# Designing an antibody against a loop-rich DUF551 surface

How does an antibody grip a surface that mixes acidic side chains, nonpolar patches and exposed loop backbone? This site on the DUF551 domain-containing protein of Novosphingobium sp. ES2-1 poses that problem: burying nonpolar groups is favorable, but buried polar groups need partners to replace water.

Target sequence: MTTDWKPISTAPKNEAGEFLGPTILIYYQADGLPWPAYWGPSSDSRIDGAWMCADDDAGEFRTEDVTHWMPLPPAPTPQEARHD

Starting antibody Fv: VH: EVQLQQSGPVLVKPGASVKISCKASGYSFTTYIMHWVRQSNGKSLEWIGRILPQLGSTSYKHNFKDKASLTVDKSSSTAYMELHSLTSEDSAVYYCARQRYAYWGQGTTLTVSS VL: QAVVTQESALTTSPGETVTLTCRSSTGAVTTSNFANWVQEKPDHLFTGLIAGTHPVGPGVPARFSGSLIGDKAALTITGAQTEDEAIYFCALAYNKVWVFGGGTKLTVL

A model of the two together, with the target as the first chain:
Amino acid sequence: MTTDWKPISTAPKNEAGEFLGPTILIYYQADGLPWPAYWGPSSDSRIDGAWMCADDDAGEFRTEDVTHWMPLPPAPTPQEARHD
Amino acid sequence: EVQLQQSGPVLVKPGASVKISCKASGYSFTTYIMHWVRQSNGKSLEWIGRILPQLGSTSYKHNFKDKASLTVDKSSSTAYMELHSLTSEDSAVYYCARQRYAYWGQGTTLTVSS
Amino acid sequence: QAVVTQESALTTSPGETVTLTCRSSTGAVTTSNFANWVQEKPDHLFTGLIAGTHPVGPGVPARFSGSLIGDKAALTITGAQTEDEAIYFCALAYNKVWVFGGGTKLTVL
């Protein structure tokens, strides 16, 4: 399977009846790094929501710096781990 | 509709281990954080730890690192907490709670009695 | 270790506005502590209410709101109802660790 980054505008934000979304992998251009994140309530009450860091439940990403996403991959299978 | 169904009450002797389950339904289990929290009689809530099921990644409060082990079974959408080396101080009601504490299980009463 | 402190009890009346507070022993509560508010009703019925300043889901009544007031996190109930009689807990995050307050018993007479 190819792993393609998708525009953040296509990212899942919340499931029906929810304000909180599933954890995905986002690309944060301010860091140049991917991060696990979910859509959640922003600390700024004037906007609908923000990308929240799943590794640190308290972290909030700046909206303009979240550019792409992909599904969160599962952990590697230990039996299939490569040796180098 | 999101539901978190926990296993029934447990009575054990000191030194035992127990495994409490939390079966999730109504949402995509693997991509939402699951927290574990306990409430001792007459005390506030204590956060124990959390797991992100897709990755199996965990975090624990320091005093629970050797007490609790968090796991999941993705195929059954079930989270587990194993508690080790139980003492009477571990008697409490234990809860699973989904990401940002939005939904809670009904609680599992653990009684450790000699 | 951080200690999170809440009023032990408050009394209000139906239709009144009441504010519950949540204080950190480490200093002012900021947005980096990501206050969460949870309601406990009789028989250990826990329901999430507020994450930061927003409801956690669409089932949370609009009368509940979260804010920072001075050095504390606050839960405001605008137009309290008799069914709001409950225990309210706040939780604050500190470097990937969560600490719950002692809970506030709200009585609605």

All structures and binding effects here come from evaluating computed models, not from measurement. Antibody residues are marked HC (heavy chain) or LC (light chain) and numbered sequentially along each chain; unmarked residues belong to the target. The template is the best design so far.

## 1. HC R50A/L52D

In CDR-H2, HC R50 hydrogen-bonds to the D55 backbone and HC L52 rests against T23. With both mutated, how would the antibody fare against the template?

Prediction: Likely far worse. No reliable pose emerges, but removing a positive charge and adding a negative one plausibly suits this acidic site poorly.

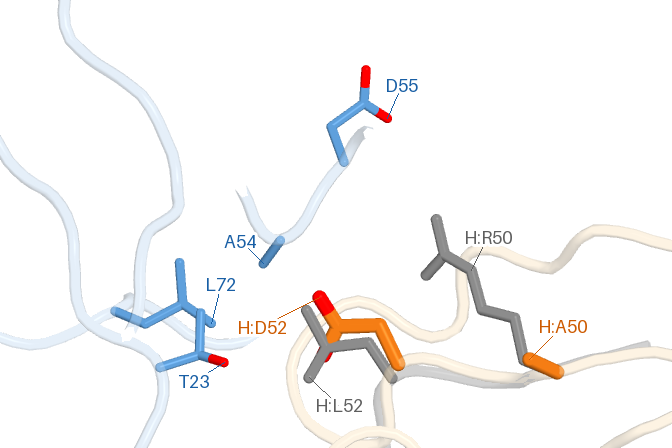
HC R50A/L52D overlaid on the template's pose near T23, A54 and D55, with old side chains gray, new ones orange and target residues blue. Only one of the repeated predictions is pictured each time, with dashes for its possible hydrogen bonds; the text goes by what most predictions agree on, which may be fewer bonds.

## 2. HC S28Y/Y32F and LC F34H/W98Y

HC S28 grazes E15, while HC Y32 contacts E15, G21 and P22 and hydrogen-bonds to the L20 backbone. LC F34 covers M52, A58 and G59, and LC W98 hydrogen-bonds to D57. Is this variant better, worse or tied?

Prediction: Much worse. Its placement is uncertain. Lost hydrogen bonds may contribute, though no single mutation can be blamed.

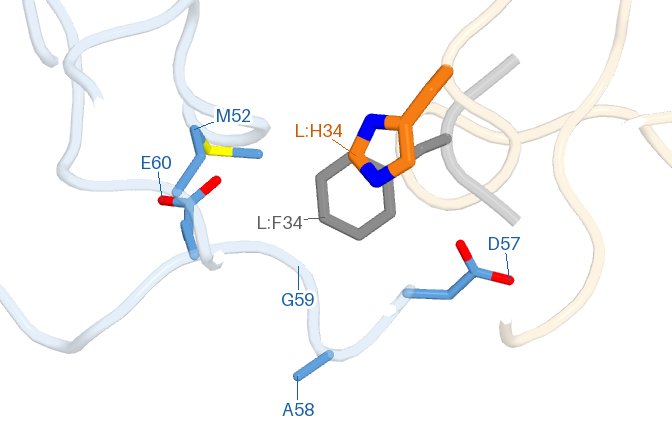
LC F34H beside target M52, A58 and G59.

## 3. HC I33L/Q99Y

HC I33 touches A54, and HC Q99 in CDR-H3 contacts Y38 and hydrogen-bonds to the G21 backbone. Stronger binder, weaker binder or no change?

Prediction: A much weaker binder is expected. The model finds no dependable pose; tyrosine may be too bulky for the glutamine's space.

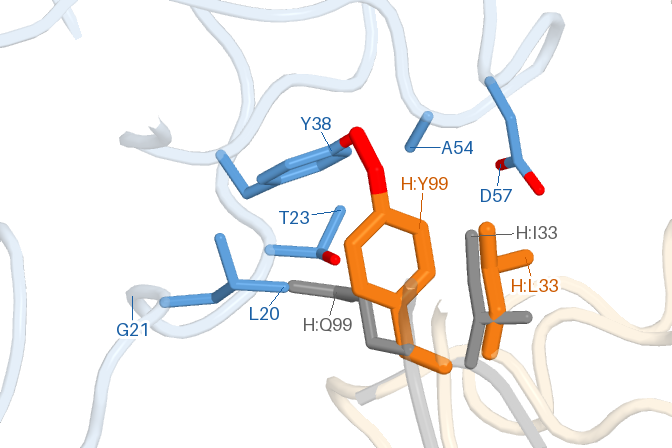
HC I33L/Q99Y near target G21, Y38 and A54.

## 4. HC Y32N/Q54R/R100G and LC G57V

HC Y32 lies along L20–P22, and HC Q54 hydrogen-bonds to backbone at L72 and A75. HC R100 leans on L20 and Y38, while LC G57 skims F19. How does affinity change?

Prediction: Computed affinity falls sharply. The new contacts are unresolved, but disturbing all the heavy-chain binding loops probably removes too much support.

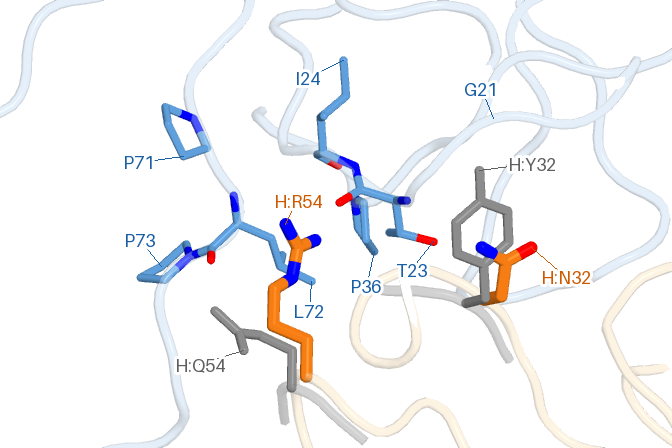
HC Y32N/Q54R overlaid on the template's pose near target G21, T23 and L72.

## 5. LC G57D

LC G57, in CDR-L2, only brushes F19. How would an aspartate here compare with the template?

Prediction: Likely on par, so the template stays. LC D57 grazes target G17 and F19. Elsewhere, HC I33 and HC H35 gain contact with target D57, while LC A51 and LC K96 lose packing against P41 and D55, respectively. These shifts may cancel.

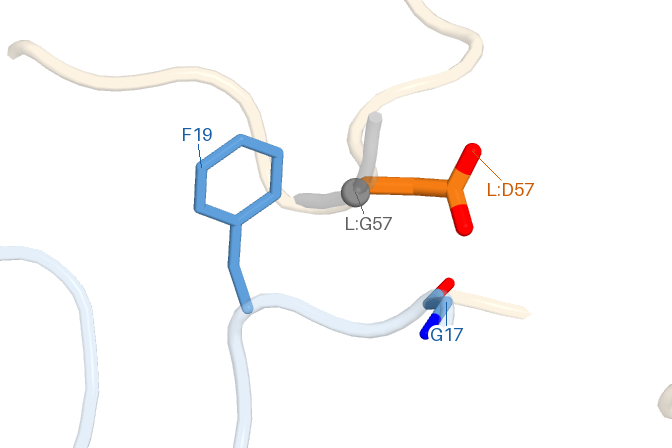
LC G57D beside target G17 and F19.

## 6. HC Y32A and LC T31V/A51S/G57S

HC Y32 meets E15 and L20–P22, LC T31 touches S43, framework residue LC A51 touches P41, and LC G57 skims F19. Better, worse or a tie?

Prediction: Worse. No pose is trustworthy. Losing the tyrosine ring could cost packing, but the other mutations may also matter.

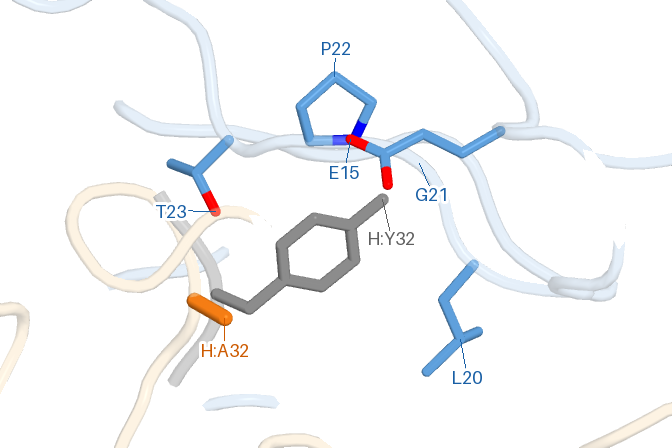
HC Y32A near target E15, L20, G21 and P22.

## 7. HC R50W/L52G

HC R50 donates a hydrogen bond to the D55 backbone, and HC L52 contacts T23. Does this variant bind more strongly, more weakly or equally?

Prediction: Far more weakly in the model, with no settled pose. Tryptophan lacks arginine's charge and glycine has no side chain to pack, so either could contribute.

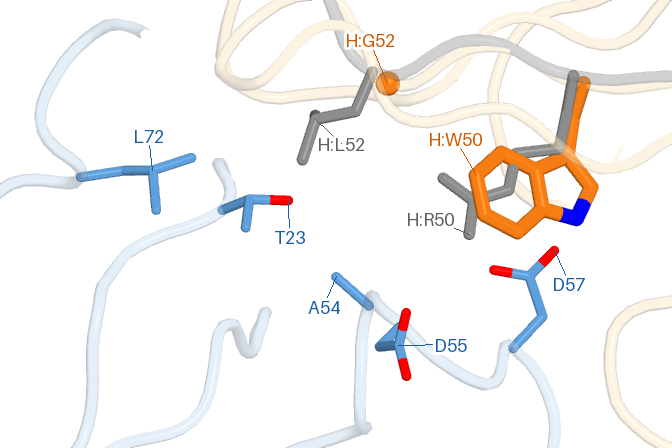
HC R50W/L52G overlaid on the template's pose near target T23 and D55.

## 8. HC Y32F/L52F/Y103M and LC F34N

HC Y32 hydrogen-bonds to the L20 backbone, HC L52 meets T23, and HC Y103 meets E18. LC F34 lies over M52, A58 and G59. What happens to affinity?

Prediction: Modelled affinity drops steeply. The geometry is uncertain, although the loss of aromatic surface from both chains is a possible cause.

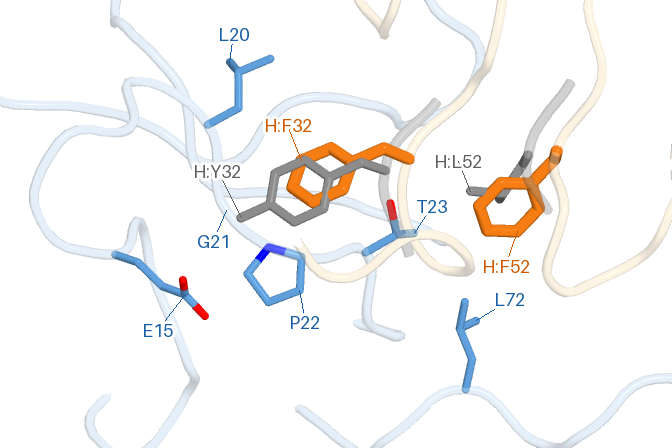
HC Y32F/L52F near target L20, P22 and T23.

## 9. HC Q99F and LC W98Y

HC Q99 hydrogen-bonds to the G21 backbone, and LC W98 in CDR-L3 to D57. How would the antibody fare with both replaced?

Prediction: Likely far worse than the template. Without a reliable pose the cause is tentative: phenylalanine cannot reproduce glutamine's hydrogen bond, and tyrosine places its donor differently from tryptophan.

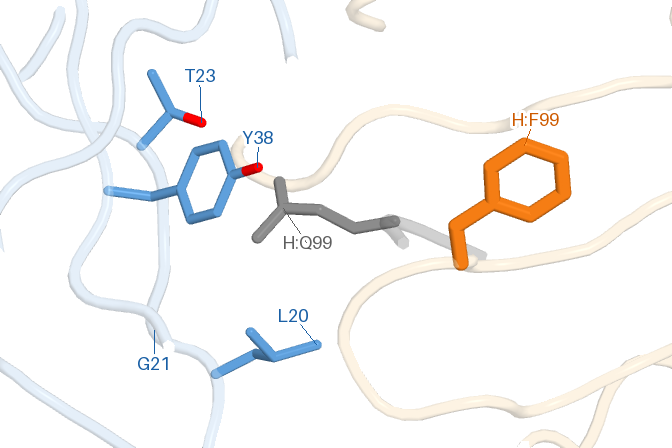
HC Q99F overlaid on the template's pose near target G21 and Y38.

## 10. HC R100S

HC R100 lays its long side chain against L20 and Y38. Would you tag serine here as better, worse or tied?

Prediction: Much worse, and this mutation alone is responsible. The new contacts are unresolved, but serine is probably too small and polar to cover this patch.

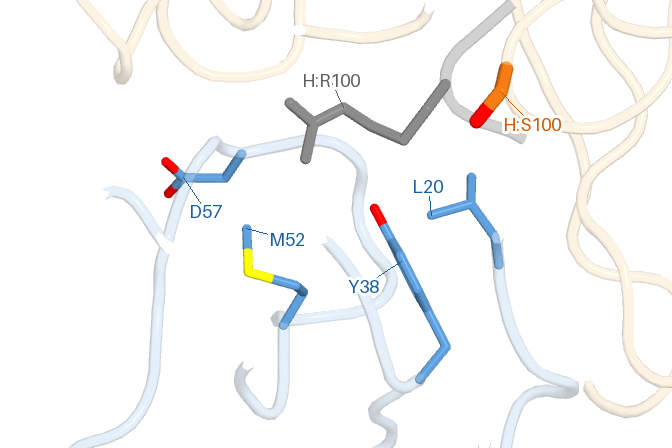
HC R100S beside target L20 and Y38.

## 11. HC R100L/A102D

HC R100 contacts L20 and Y38, while nearby HC A102 just reaches L20. Which bin fits: stronger, weaker or unchanged?

Prediction: Much weaker computed binding, without a dependable pose. A carboxylate beside nonpolar L20 may be costly, though this pair does not isolate it.

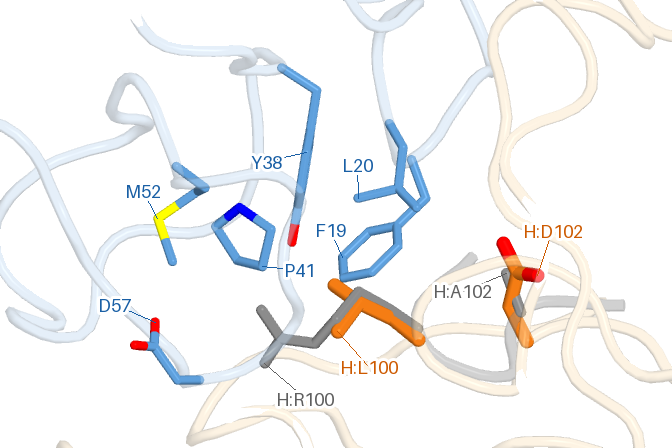
HC R100L/A102D near target F19, L20 and Y38.

## 12. HC R50Y

HC R50 hydrogen-bonds to the D55 backbone, within the acidic D55–D57 stretch. How does tyrosine change affinity?

Prediction: It greatly lowers modelled affinity. No clear pose results, but this lone mutation suggests that a neutral ring cannot replace arginine's charge and reach.

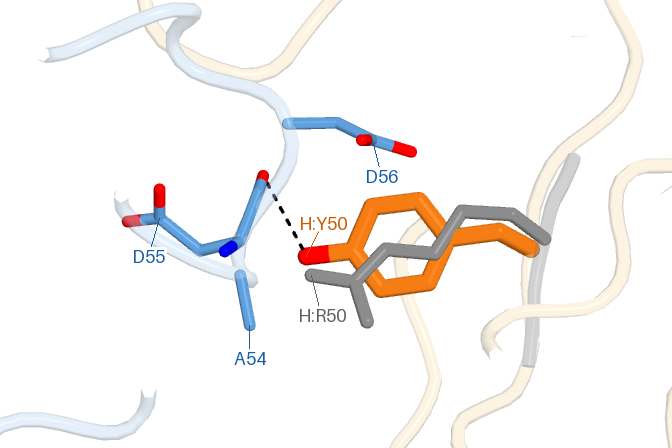
HC R50Y beside target A54, D55 and D56.

## 13. LC V56I/A93L

LC V56 in CDR-L2 grazes F19 and L20, while LC A93 in CDR-L3 makes no consistent contact. How would this variant compare with the template?

Prediction: Likely better, and it becomes the template. LC I56 settles against L20 and LC L93 brushes D56, although LC K96 loses its packing against D55. The larger nonpolar side chains may fill spare room, but their contributions cannot be separated.

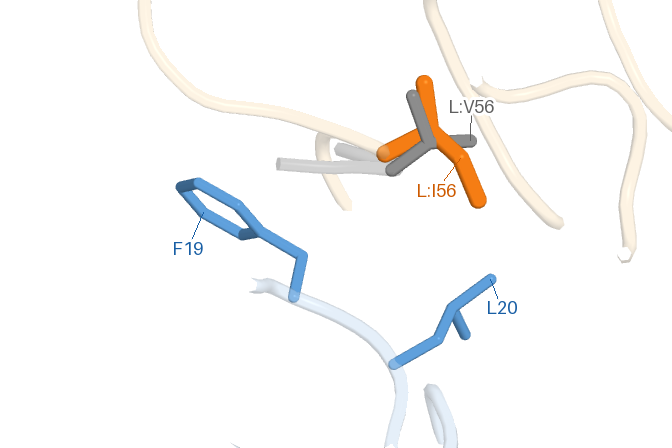
LC V56I beside target F19 and L20.

## 14. HC L52I/G56E/R100L and LC F34Y

HC L52 touches T23, HC G56 has no steady partner, and HC R100 contacts L20 and Y38. LC F34 in CDR-L1 covers M52 and G59. Better, worse or a tie?

Prediction: Better, and all these mutations carry forward. HC I52 meets A54, HC E56 meets A75, and HC L100 lies against L20 and P41. LC Y34 hydrogen-bonds to the P41 backbone and contacts S43, M52 and A58. Target F19 gains packing from HC A102, HC Y103 and LC I56. The added bond and broader nonpolar coverage plausibly help, though no mutation earns sole credit.

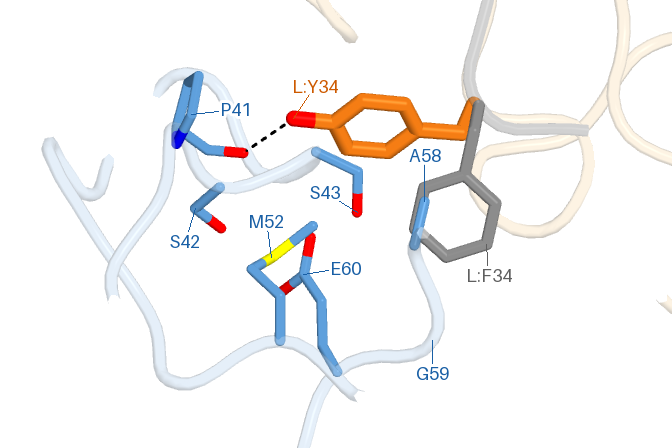
LC F34Y among target P41, S43, M52 and A58.

## 15. HC S28L/Y32F/R50W and LC L93N

HC S28 skims E15, and HC Y32 hydrogen-bonds to the L20 backbone. In this template, HC R50 both salt-bridges and hydrogen-bonds to D55, and LC L93 rests on A58. Stronger binder, weaker binder or no change?

Prediction: A weaker binder is expected, so the template stays. HC L28 makes no lasting contact, while HC F32 and HC W50 pack without their predecessors' polar bonds. LC N93 keeps A58 and adds a hydrogen bond to the D56 backbone, apparently too little compensation.

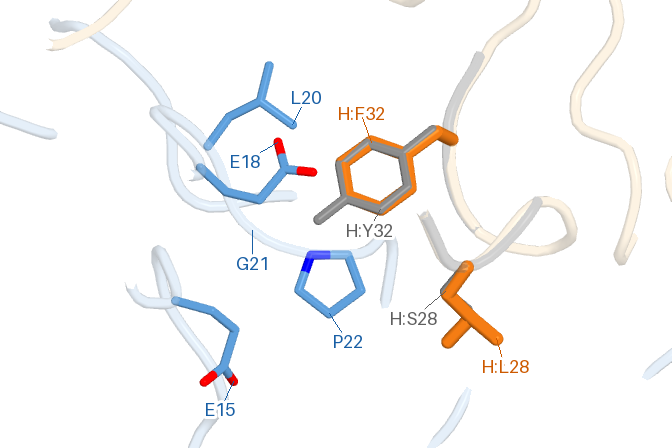
HC S28L/Y32F near target E15, L20, G21 and P22.

## 16. HC L55I/L100I

HC L55 touches L72, and HC L100 contacts L20 and P41. How does swapping both for isoleucine change affinity?

Prediction: Computed affinity falls sharply. HC I55 keeps L72, but HC I100 trades P41 for F19. HC T31 loses its hydrogen bonds to T23 and HC Y32 leaves G21, while LC T31 gains a hydrogen bond to S43. Branching closer to the backbone may shift how the antibody sits.

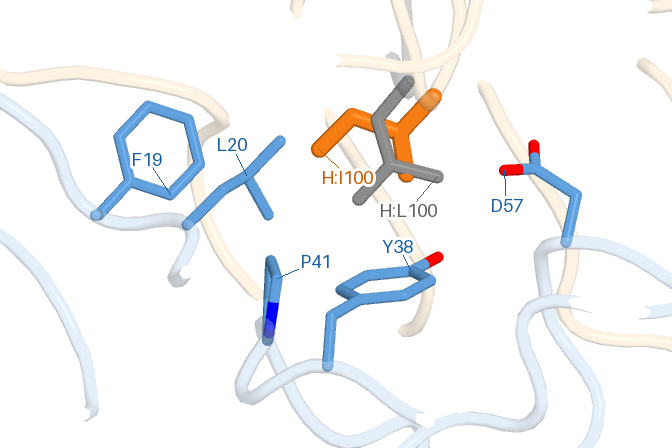
HC L100I near target F19, L20 and P41.

## 17. HC T31D

HC T31 in CDR-H1 rests on P22 and hydrogen-bonds to T23 through its own backbone. How would aspartate fare against the template?

Prediction: Likely better, and it is kept. HC D31 preserves these interactions, while HC Y32 loses contact with P22. The contacts do not explain the gain.

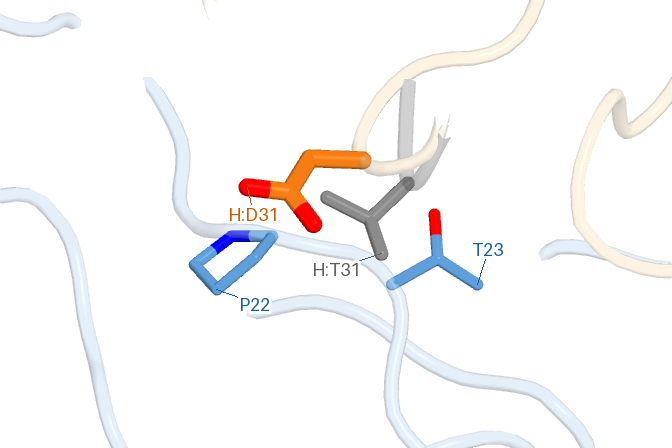
HC T31D beside target P22 and T23.

## What the target wants from a binder

The best design is variant 17, carrying HC T31D/L52I/G56E/R100L and LC F34Y/V56I/A93L. It has a confidently modelled interface and is predicted to bind far better than the start.

Final sequence: VH: EVQLQQSGPVLVKPGASVKISCKASGYSFTDYIMHWVRQSNGKSLEWIGRIIPQLESTSYKHNFKDKASLTVDKSSSTAYMELHSLTSEDSAVYYCARQLYAYWGQGTTLTVSS VL: QAVVTQESALTTSPGETVTLTCRSSTGAVTTSNYANWVQEKPDHLFTGLIAGTHPIGPGVPARFSGSLIGDKAALTITGAQTEDEAIYFCALLYNKVWVFGGGTKLTVL

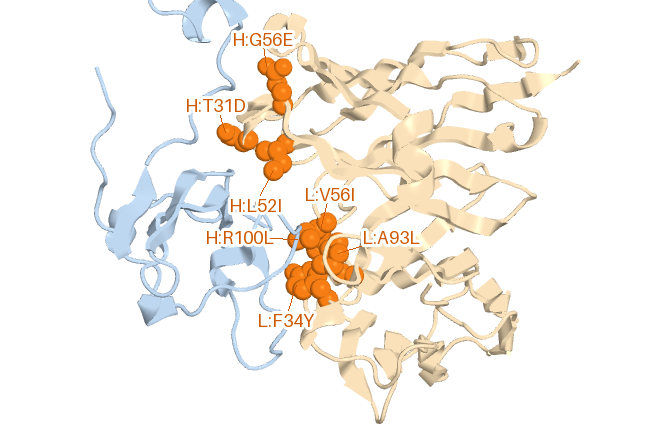
The final complex, with the target pale blue, the antibody pale orange and side chains changed from the start as orange spheres.

The predictions favor complementary partners for the target's acids: positive HC R50 and LC K96 at D55, HC R98 at E18, and hydrogen bonds from HC H35 and LC W98 to D57. Exposed target backbone is met by HC D31, HC Q54, LC Y34 and LC H54.

They also favor well-shaped nonpolar cover for F19, L20 and P41, supplied by HC L100 and LC I56, with HC Y32 and HC Q99 alongside. HC I52 and LC L93 offer aliphatic surface to A54 and A58. Most of these preferences rest on grouped mutations or modelled contacts.

The clearest changes to avoid are tyrosine at HC 50 and serine at HC 100. With less certainty, the predictions disfavor replacing HC Y32, placing rings at HC 99, adding aspartate at HC 102, and swapping both HC L55 and HC L100 for isoleucine.